Reshaping an antibody against peptidyl-prolyl cis-trans isomerase C

The antibody fragment covered a mixed surface on peptidyl-prolyl cis-trans isomerase C, where hydrophobic and aromatic side chains lay beside a loop and helix rich in charged residues. All the structures and binding effects described here came from calculation, with no laboratory measurement.

Target sequence: MFGWNKKKKTASARHILVSDREQCEALKAVIEAGADFAEVAKQHSTCPSGKNGGDLGSFRERQMVKEFNDVVFSAELHKVHGPVKTQFGYHLIEITERSTDK

Starting antibody: VH: EVQLQQSGTVLARPGTSVKMSCKASGYTSTMYFMHWVKQRPGQGLEWIGSIEEGTGQTNYKQKFKGKAKLTAVTSASTAYMEVNSLTNEDSAVYYCTRHFFLGVKFYWGQGTLVTVSA VL: DIQMTQTTSSLSASLGDRVTIGCRASQDISNYLNWYQQKPDGAVRLLIYYANDLGSGVPSRFSGSGSGTHFSLTISNLEQEDIGTYFCHQHDNYKLTFGSGTKLEIK

Backbone model:
């Protein structure tokens, strides 16, 4: 156990996905001005996770597409990041948990 | 830990249809995509199409539109492919392969052999 | 559509050899490339994902490299169990495409 305890980091995140960059920027501004992230996700996200406030659950480092992964595993927790472009569109991302570095 | 179990070998007559299944174990999630892939004997892998398991939304390679039909029952973690109007050209092993929406890892089923003969 | 090219269709090598299999994409696919081994019985095993990450339970003698348009799979210290056909797979978009495969035989 001890001699190989280096594990990939894990994180939990929620996101909002839209197809239009300008819409993504506008939604970010509304959330930063006080709108509830989960309610904005329910109303505007094109991802099925929007029904649950954008929640993606927990996942390990390098298991998601690079652009998403890099934000989740480097950016500040509990802040809205984006727009982040992936092959799926433009994301707003909030990291809700991340394992401590070892 | 994710396993995909595909339905068994099919022997079919030309002009009939076959419906095969792919069941995922170890996860419950609406955020997965299931892809289907064809491999004729001695040939490479050819993408047929995909289904988003949570919404039922599908995409097909043009040559398989109207030929293959993808469906999913999310509560049972099972996807299906129906291939109609079978000919000898449909004799192949059919694989399902699954990934999380934003994921880069693909998990593969063991394949379903379909043999079409008169 | 993104074309995936494996120019070597078959490869004959001896036990203990180091072999390298190449794969090229017709456009930049970043790191969205996986490598698979297909056993003679048809079973498909993920070897490498994200261009260079090892799949679960895959021996470290397998390695992947490259990004963008040029990728390679290297098998060090070839073993009998490595017989099979090796495919590359791009998933930069939803229309998955595959290399034509490289069949590996032990001479």

Antibody residues carry the prefix H: for the heavy chain or L: for the light chain, and target residues have no prefix. Numbering is sequential along each chain and follows no antibody convention.

At the start, the third heavy-chain binding loop, CDR-H3, lay against L17, C47, Q63 to V65, F68, F88 and H91. The other heavy-chain loops reached P48 and S49, while the light chain met R62, V65, K66 and E67. Each design was compared with the baseline, the best sequence up to that point.

1. The first design combined H:M31R, L:N52E and L:D53E. In the starting model, H:M31 rested on S49, L:N52 hydrogen-bonded to R62, and L:D53 formed a salt bridge with the same arginine. The set was predicted to be tolerated, with no clear change, and the baseline stayed. The new arginine lay against P48, and both glutamates paired with R62. That residue already had an acidic partner, which may explain why more negative charge brought no evident benefit.

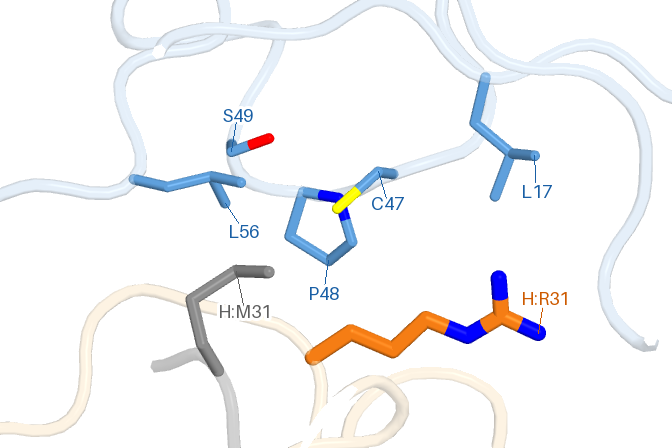
H:M31R near target C47, P48 and S49, with the old side chain in gray, the new one in orange and target residues in blue. Throughout, dashed lines are the polar contacts of just the one model drawn; the text goes by what most predictions agree on, which may be fewer bonds.

2. Next came L:S30T, L:N31A and L:N52D, all in the light-chain binding loops. Of the old residues, only L:N52 had a consistent contact, its hydrogen bond to R62. The modelled interaction got stronger, and this became the baseline. None of the new side chains held a lasting contact in this model, so the contacts did not explain the gain. Later models of the baseline placed L:T30 against K66 and L:D52 in a salt bridge with R62, but no substitution could be credited individually.

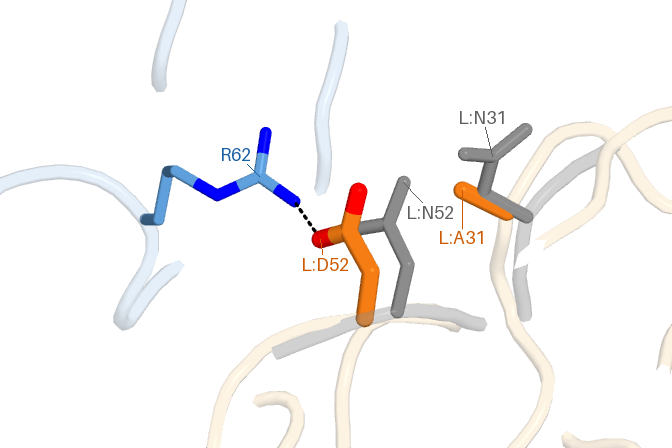
L:N52D and L:N31A, shown with target R62.

3. L:Y32Q replaced a CDR-L1 tyrosine that leaned on V65 and hydrogen-bonded to E67. It was predicted to be advantageous and was carried forward. Glutamine kept the V65 contact but gave up the bond to E67, and L:Y50 lost its bond to the K66 backbone. Elsewhere, H:F33 met F88, H:F101 traded L17 for H15, and L:Y94 made a backbone hydrogen bond with Q87. The slimmer side chain may have let the antibody settle more favorably around F88.

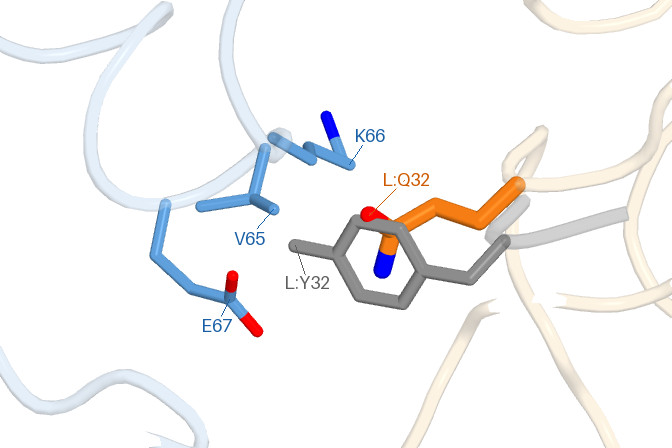
L:Y32Q beside target V65, K66 and E67.

4. H:L102K was paired with L:Y94Q. H:L102, in CDR-H3, nestled among F68, F88 and H91 while its backbone hydrogen-bonded to that of V65. L:Y94, in CDR-L3, had the backbone bond with Q87. The pair was predicted to be severely damaging and was dropped. The complex could not be modelled reliably, so no new contacts could be read. Placing a charged lysine in an aromatic pocket was a plausible cause, although the two substitutions were not separated.

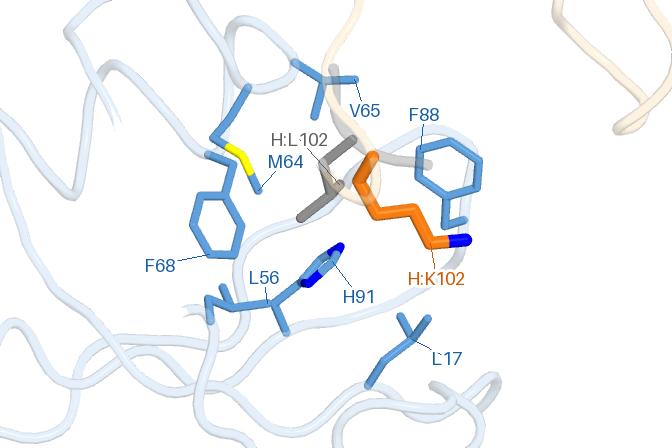
H:L102K with target M64, V65, F68, F88 and H91.

5. H:L102W, on its own, put tryptophan in place of the leucine among F68, F88 and H91. A large predicted loss followed, and leucine stayed. Tryptophan preserved the backbone bond and also reached H15, L56, M64 and V65. However, H:F101 lost H15, H:V104 lost M64, and L:T30 lost K66. The bulky ring probably crowded the pocket and displaced its neighbors, a reminder that one residue touching more of the target need not improve the whole interface.

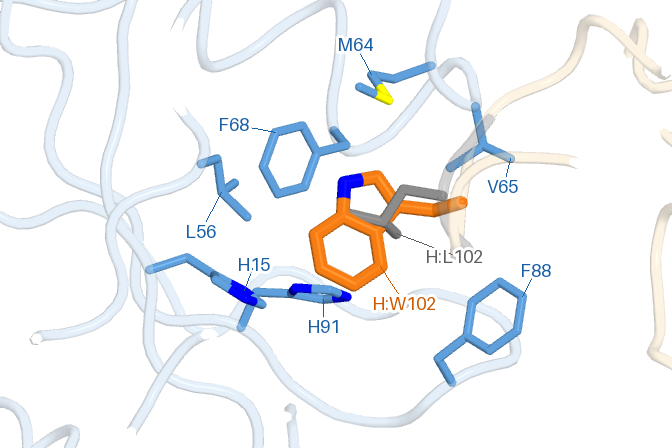
H:L102W among target H15, L56, M64, V65, F68, F88 and H91.

6. H:G103R and L:Y49Q changed two residues with only glancing contacts: the CDR-H3 glycine near Q63 and M64, and a framework tyrosine near K8 and R62. Together they were predicted to be harmless but no improvement, so the baseline was unchanged. Arginine lay against M64, while glutamine found no regular partner. H:L102 gained M64 as H:F100 and H:V104 lost it, and L:Q32 bonded to the K66 backbone as L:D53 lost its salt bridge with R62. These gains and losses may have roughly cancelled.

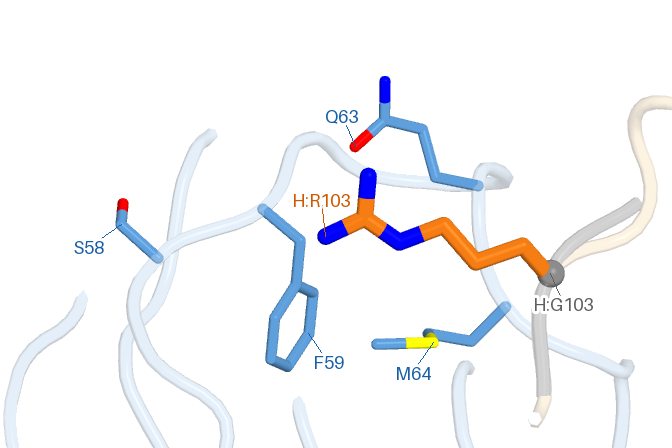
H:G103R near target Q63 and M64.

7. L:Y49A reduced that same tyrosine, at the fringe of K8 and R62, to a methyl side chain. This was predicted to weaken binding and was not kept. Alanine made no lasting contact, L:Y50 regained its bond to the K66 backbone, and the salt bridge between L:D53 and R62 disappeared. Tyrosine may have helped support this charged corner. Yet design 6 lost the same bridge without a net penalty, so that loss was an incomplete explanation.

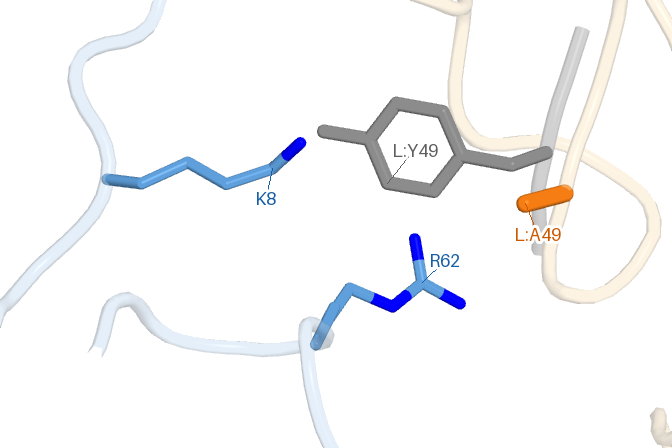
L:Y49A with target K8 and R62.

8. L:Y49L was combined with L:D53N. The tyrosine only brushed K8 and R62, whereas the CDR-L2 aspartate formed salt bridges with both. The modelled interaction got much weaker, and the pair was discarded. Both new residues merely grazed R62, and L:Y50 lost its backbone bond with that arginine. Removing a negative charge between two basic residues was a likely cost, though the tyrosine replacement could also have contributed.

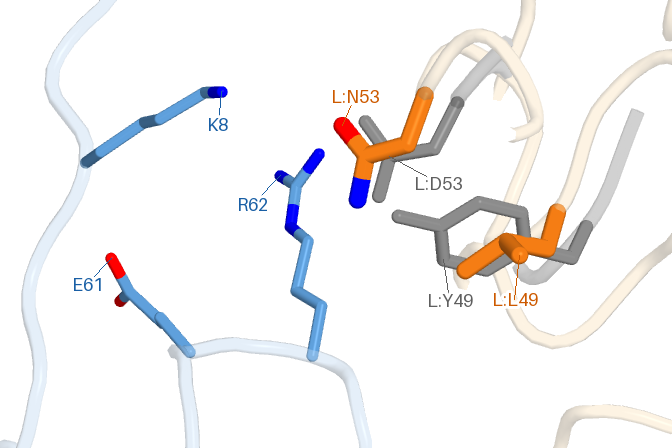
L:D53N and L:Y49L near target K8, E61 and R62.

9. This design made the substitutions H:K105F, L:Y50H and L:N93W. H:K105 had no regular partner, L:Y50 lay against R62 and made a backbone hydrogen bond with it, and L:N93 skimmed Q87. The combination was predicted to be very harmful and was set aside. The antibody shifted on the target, with the new phenylalanine on Q63, the tryptophan across L17, T46, C47, P48 and F88, and the histidine only just reaching K66. H:F33 lost F88, H:F101 lost H15, and H:V104 stopped packing against Q63. The added rings may have favored a different seating at the expense of established contacts.

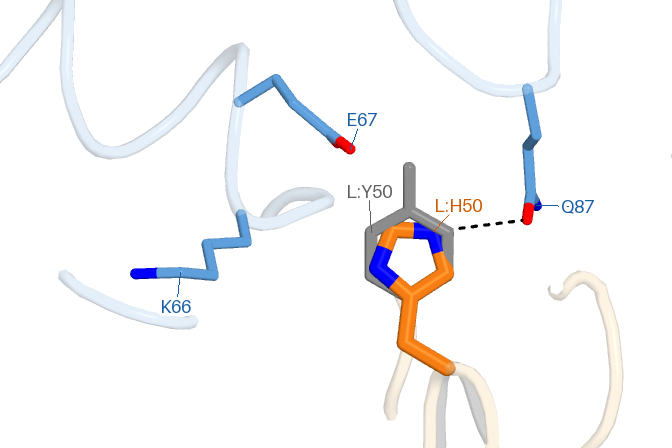
L:Y50H with target K66, E67 and Q87, the old binder superimposed on the new pose.

10. L:Y50R changed only the CDR-L2 tyrosine that lay against R62 and shared a backbone bond with it. The result was a predicted loss, so tyrosine remained. Arginine gave up those contacts and lay against K66, bringing two positive charges together. Repulsion probably added to the cost of leaving R62, a contact that histidine had also failed to keep.

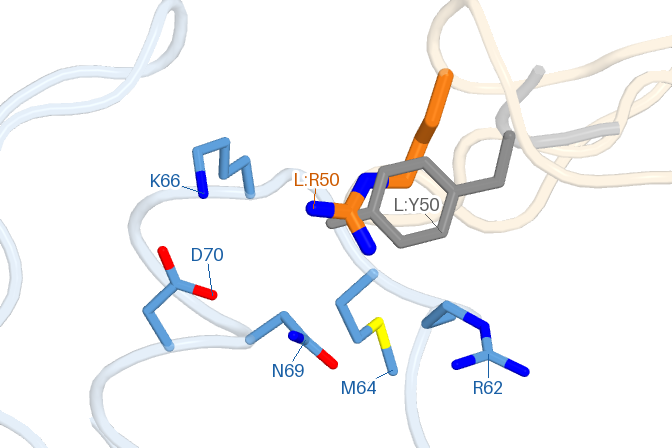
L:Y50R near target R62, K66, N69 and D70.

11. L:T30E and L:D52Q revisited positions changed in design 2. In the baseline, L:T30 touched K66 and L:D52 formed a salt bridge with R62. The pair was predicted to be damaging and went no further. Glutamate still touched K66 but came close to the similarly charged E67. Glutamine made only faint contact with R62, and L:Y50 lost its backbone bond there. Either the repulsion or the missing salt bridge could have accounted for the result.

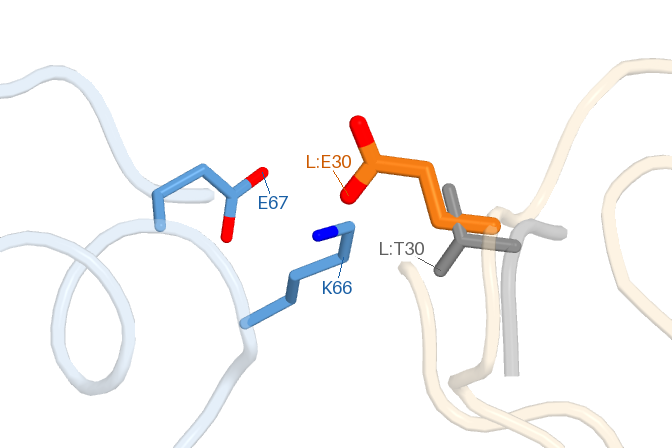
L:T30E beside target K66 and E67.

12. H:F101L came with L:Y49F. The CDR-H3 phenylalanine spanned H15, C47 and F88, while the tyrosine lightly touched K8 and R62. These substitutions were predicted to weaken binding, and neither was retained. Leucine met C47 and P48 but no longer reached H15 or F88, whereas L:F49 kept the tyrosine's light contacts. That suggested a cost from losing the ring at H:101, although the missing tyrosine hydroxyl could not be ruled out.

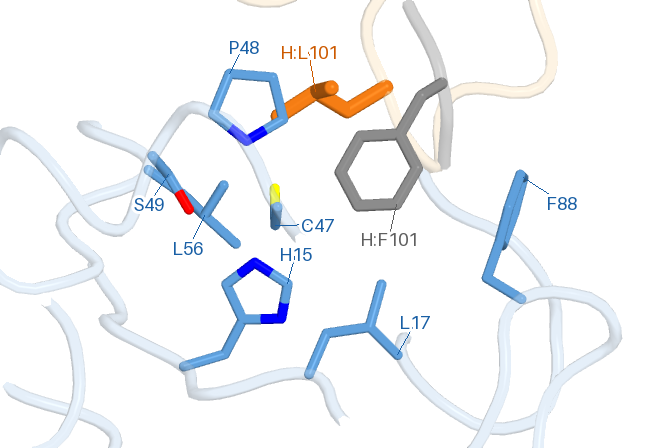
H:F101L among target H15, L17, C47, P48 and F88.

13. H:E52G, H:F101Y and H:G103L were introduced together. H:E52 brushed P48, H:F101 contacted H15, C47 and F88, and H:G103 sat at the edge of Q63 and M64. The predicted loss was large, and the baseline held. The new glycine had no consistent contact, tyrosine exchanged H15 for L17 and P48, and leucine pressed against Q63 and M64. H:F100 lost M64, and H:V104 lost its packing against both Q63 and M64. CDR-H3 may have been pushed out of its fit, but design 6 had tolerated arginine at H:103, so bulk there was not a sufficient explanation.

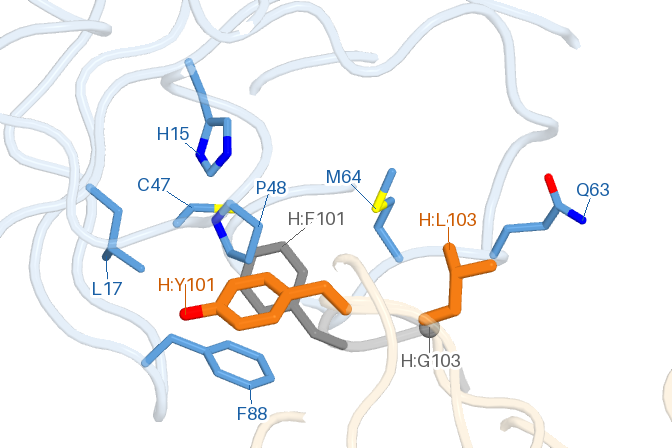
H:F101Y and H:G103L with target H15, L17, C47, P48, Q63, M64 and F88.

14. H:V104T was paired with L:Y94L. The valine lay along Q63, M64 and V65, with a backbone-to-backbone hydrogen bond to Q63, and the tyrosine had its backbone bond with Q87. The pair was predicted to strengthen binding and became the new baseline. Threonine kept the valine's contacts and added hydrogen bonds to the backbone of R62 and Q63, as suits a side chain of similar shape bearing a hydroxyl. Leucine kept the Q87 bond and also met F88. Nearby, L:Y49 settled against R62, and L:Y50 swapped its backbone bond with R62 for a hydrogen bond to N69. Both substitutions plausibly helped, but their shares were unknown.

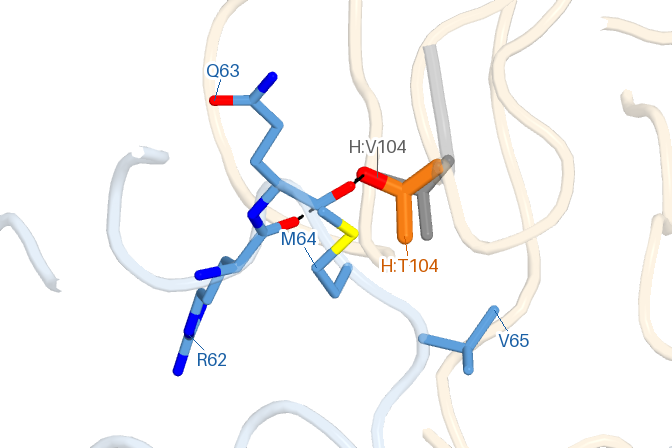
H:V104T along target R62, Q63, M64 and V65.

15. L:Q32N and L:H91L altered the glutamine resting on V65 and a CDR-L3 histidine that just reached Q87. They were predicted to be highly damaging and were not adopted. Asparagine left V65 and hydrogen-bonded to E67 and the K66 backbone, leucine made a backbone bond with Q87, and H:T30 lost contact with P48. The new hydrogen bonds may have been poor compensation for lost packing. Design 3 had likewise favored a residue at L:32 that touched V65 without bonding to E67.

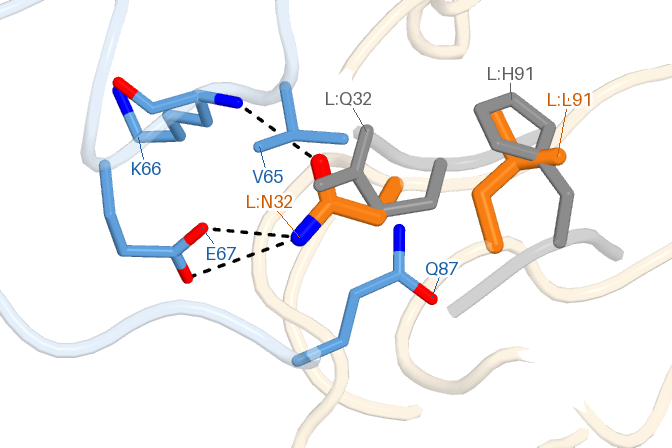
L:Q32N and L:H91L near target V65, K66, E67 and Q87.

16. H:M31I and H:Q57K accompanied L:H91L. The CDR-H1 methionine stretched across C47, P48 and S49, H:Q57 had no regular contact, and L:H91 grazed Q87. The modelled interaction got far weaker, leaving the baseline in place. Isoleucine reached only P48, and neither lysine nor leucine engaged the target consistently. H:T30 lost P48, while H:T104 and L:Q32 both lost V65. Since both designs containing L:H91L fared badly, the histidine may have had a supporting role, though it was never changed alone.

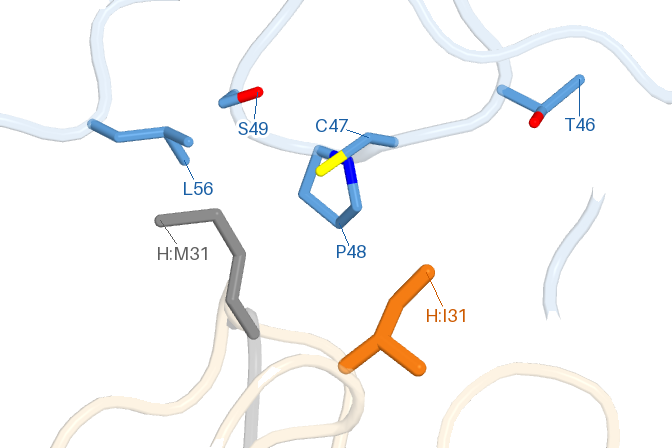
H:M31I beside target C47, P48 and S49.

Design 14 was the best overall, carrying H:V104T, L:S30T, L:N31A, L:Y32Q, L:N52D and L:Y94L. It was predicted to bind much more strongly than the starting antibody, with moderate confidence in the modelled interface.

Final antibody: VH: EVQLQQSGTVLARPGTSVKMSCKASGYTSTMYFMHWVKQRPGQGLEWIGSIEEGTGQTNYKQKFKGKAKLTAVTSASTAYMEVNSLTNEDSAVYYCTRHFFLGTKFYWGQGTLVTVSA VL: DIQMTQTTSSLSASLGDRVTIGCRASQDITAQLNWYQQKPDGAVRLLIYYADDLGSGVPSRFSGSGSGTHFSLTISNLEQEDIGTYFCHQHDNLKLTFGSGTKLEIK

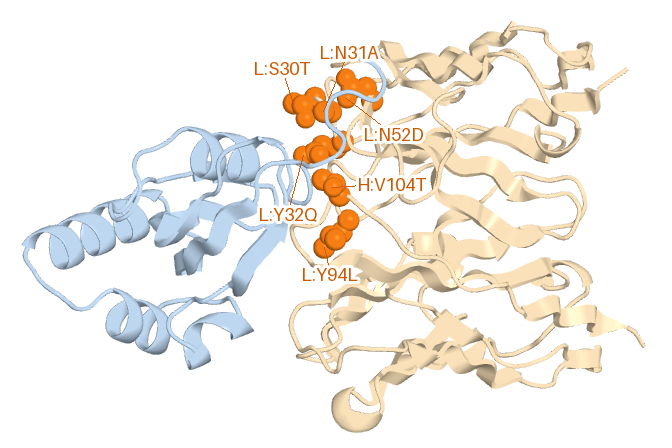
The final complex, with the target in pale blue, the binder in pale orange and the side chains that differ from the start as orange spheres.

On this target, the predictions favored a closely fitted hydrophobic center. That meant leucine at H:102 among F68, F88 and H91, and phenylalanine at H:101 across H15, C47 and F88. H:F100 covered M64, H:F33 and L:L94 flanked F88, and H:M31 spanned C47 to S49. Along the stretch from R62 to V65, the favored design had backbone hydrogen bonds from CDR-H3, a small hydroxyl-bearing side chain at H:104, and glutamine at L:32 against V65. Near the basic K8 and R62, it had acidic residues at L:52 and L:53, with tyrosines at L:49 and L:50.

The clearest things to avoid, each predicted to be harmful on its own, were tryptophan at H:102, alanine at L:49 and arginine at L:50 beside K66. Combined substitutions also argued, less directly, against placing a charge in the aromatic pocket, neutralizing the acids near R62, adding an acid near E67 or replacing L:H91 with leucine. Overall, the predictions favored modest adjustments that preserved the fit of neighboring residues over bulky side chains that added contacts of their own.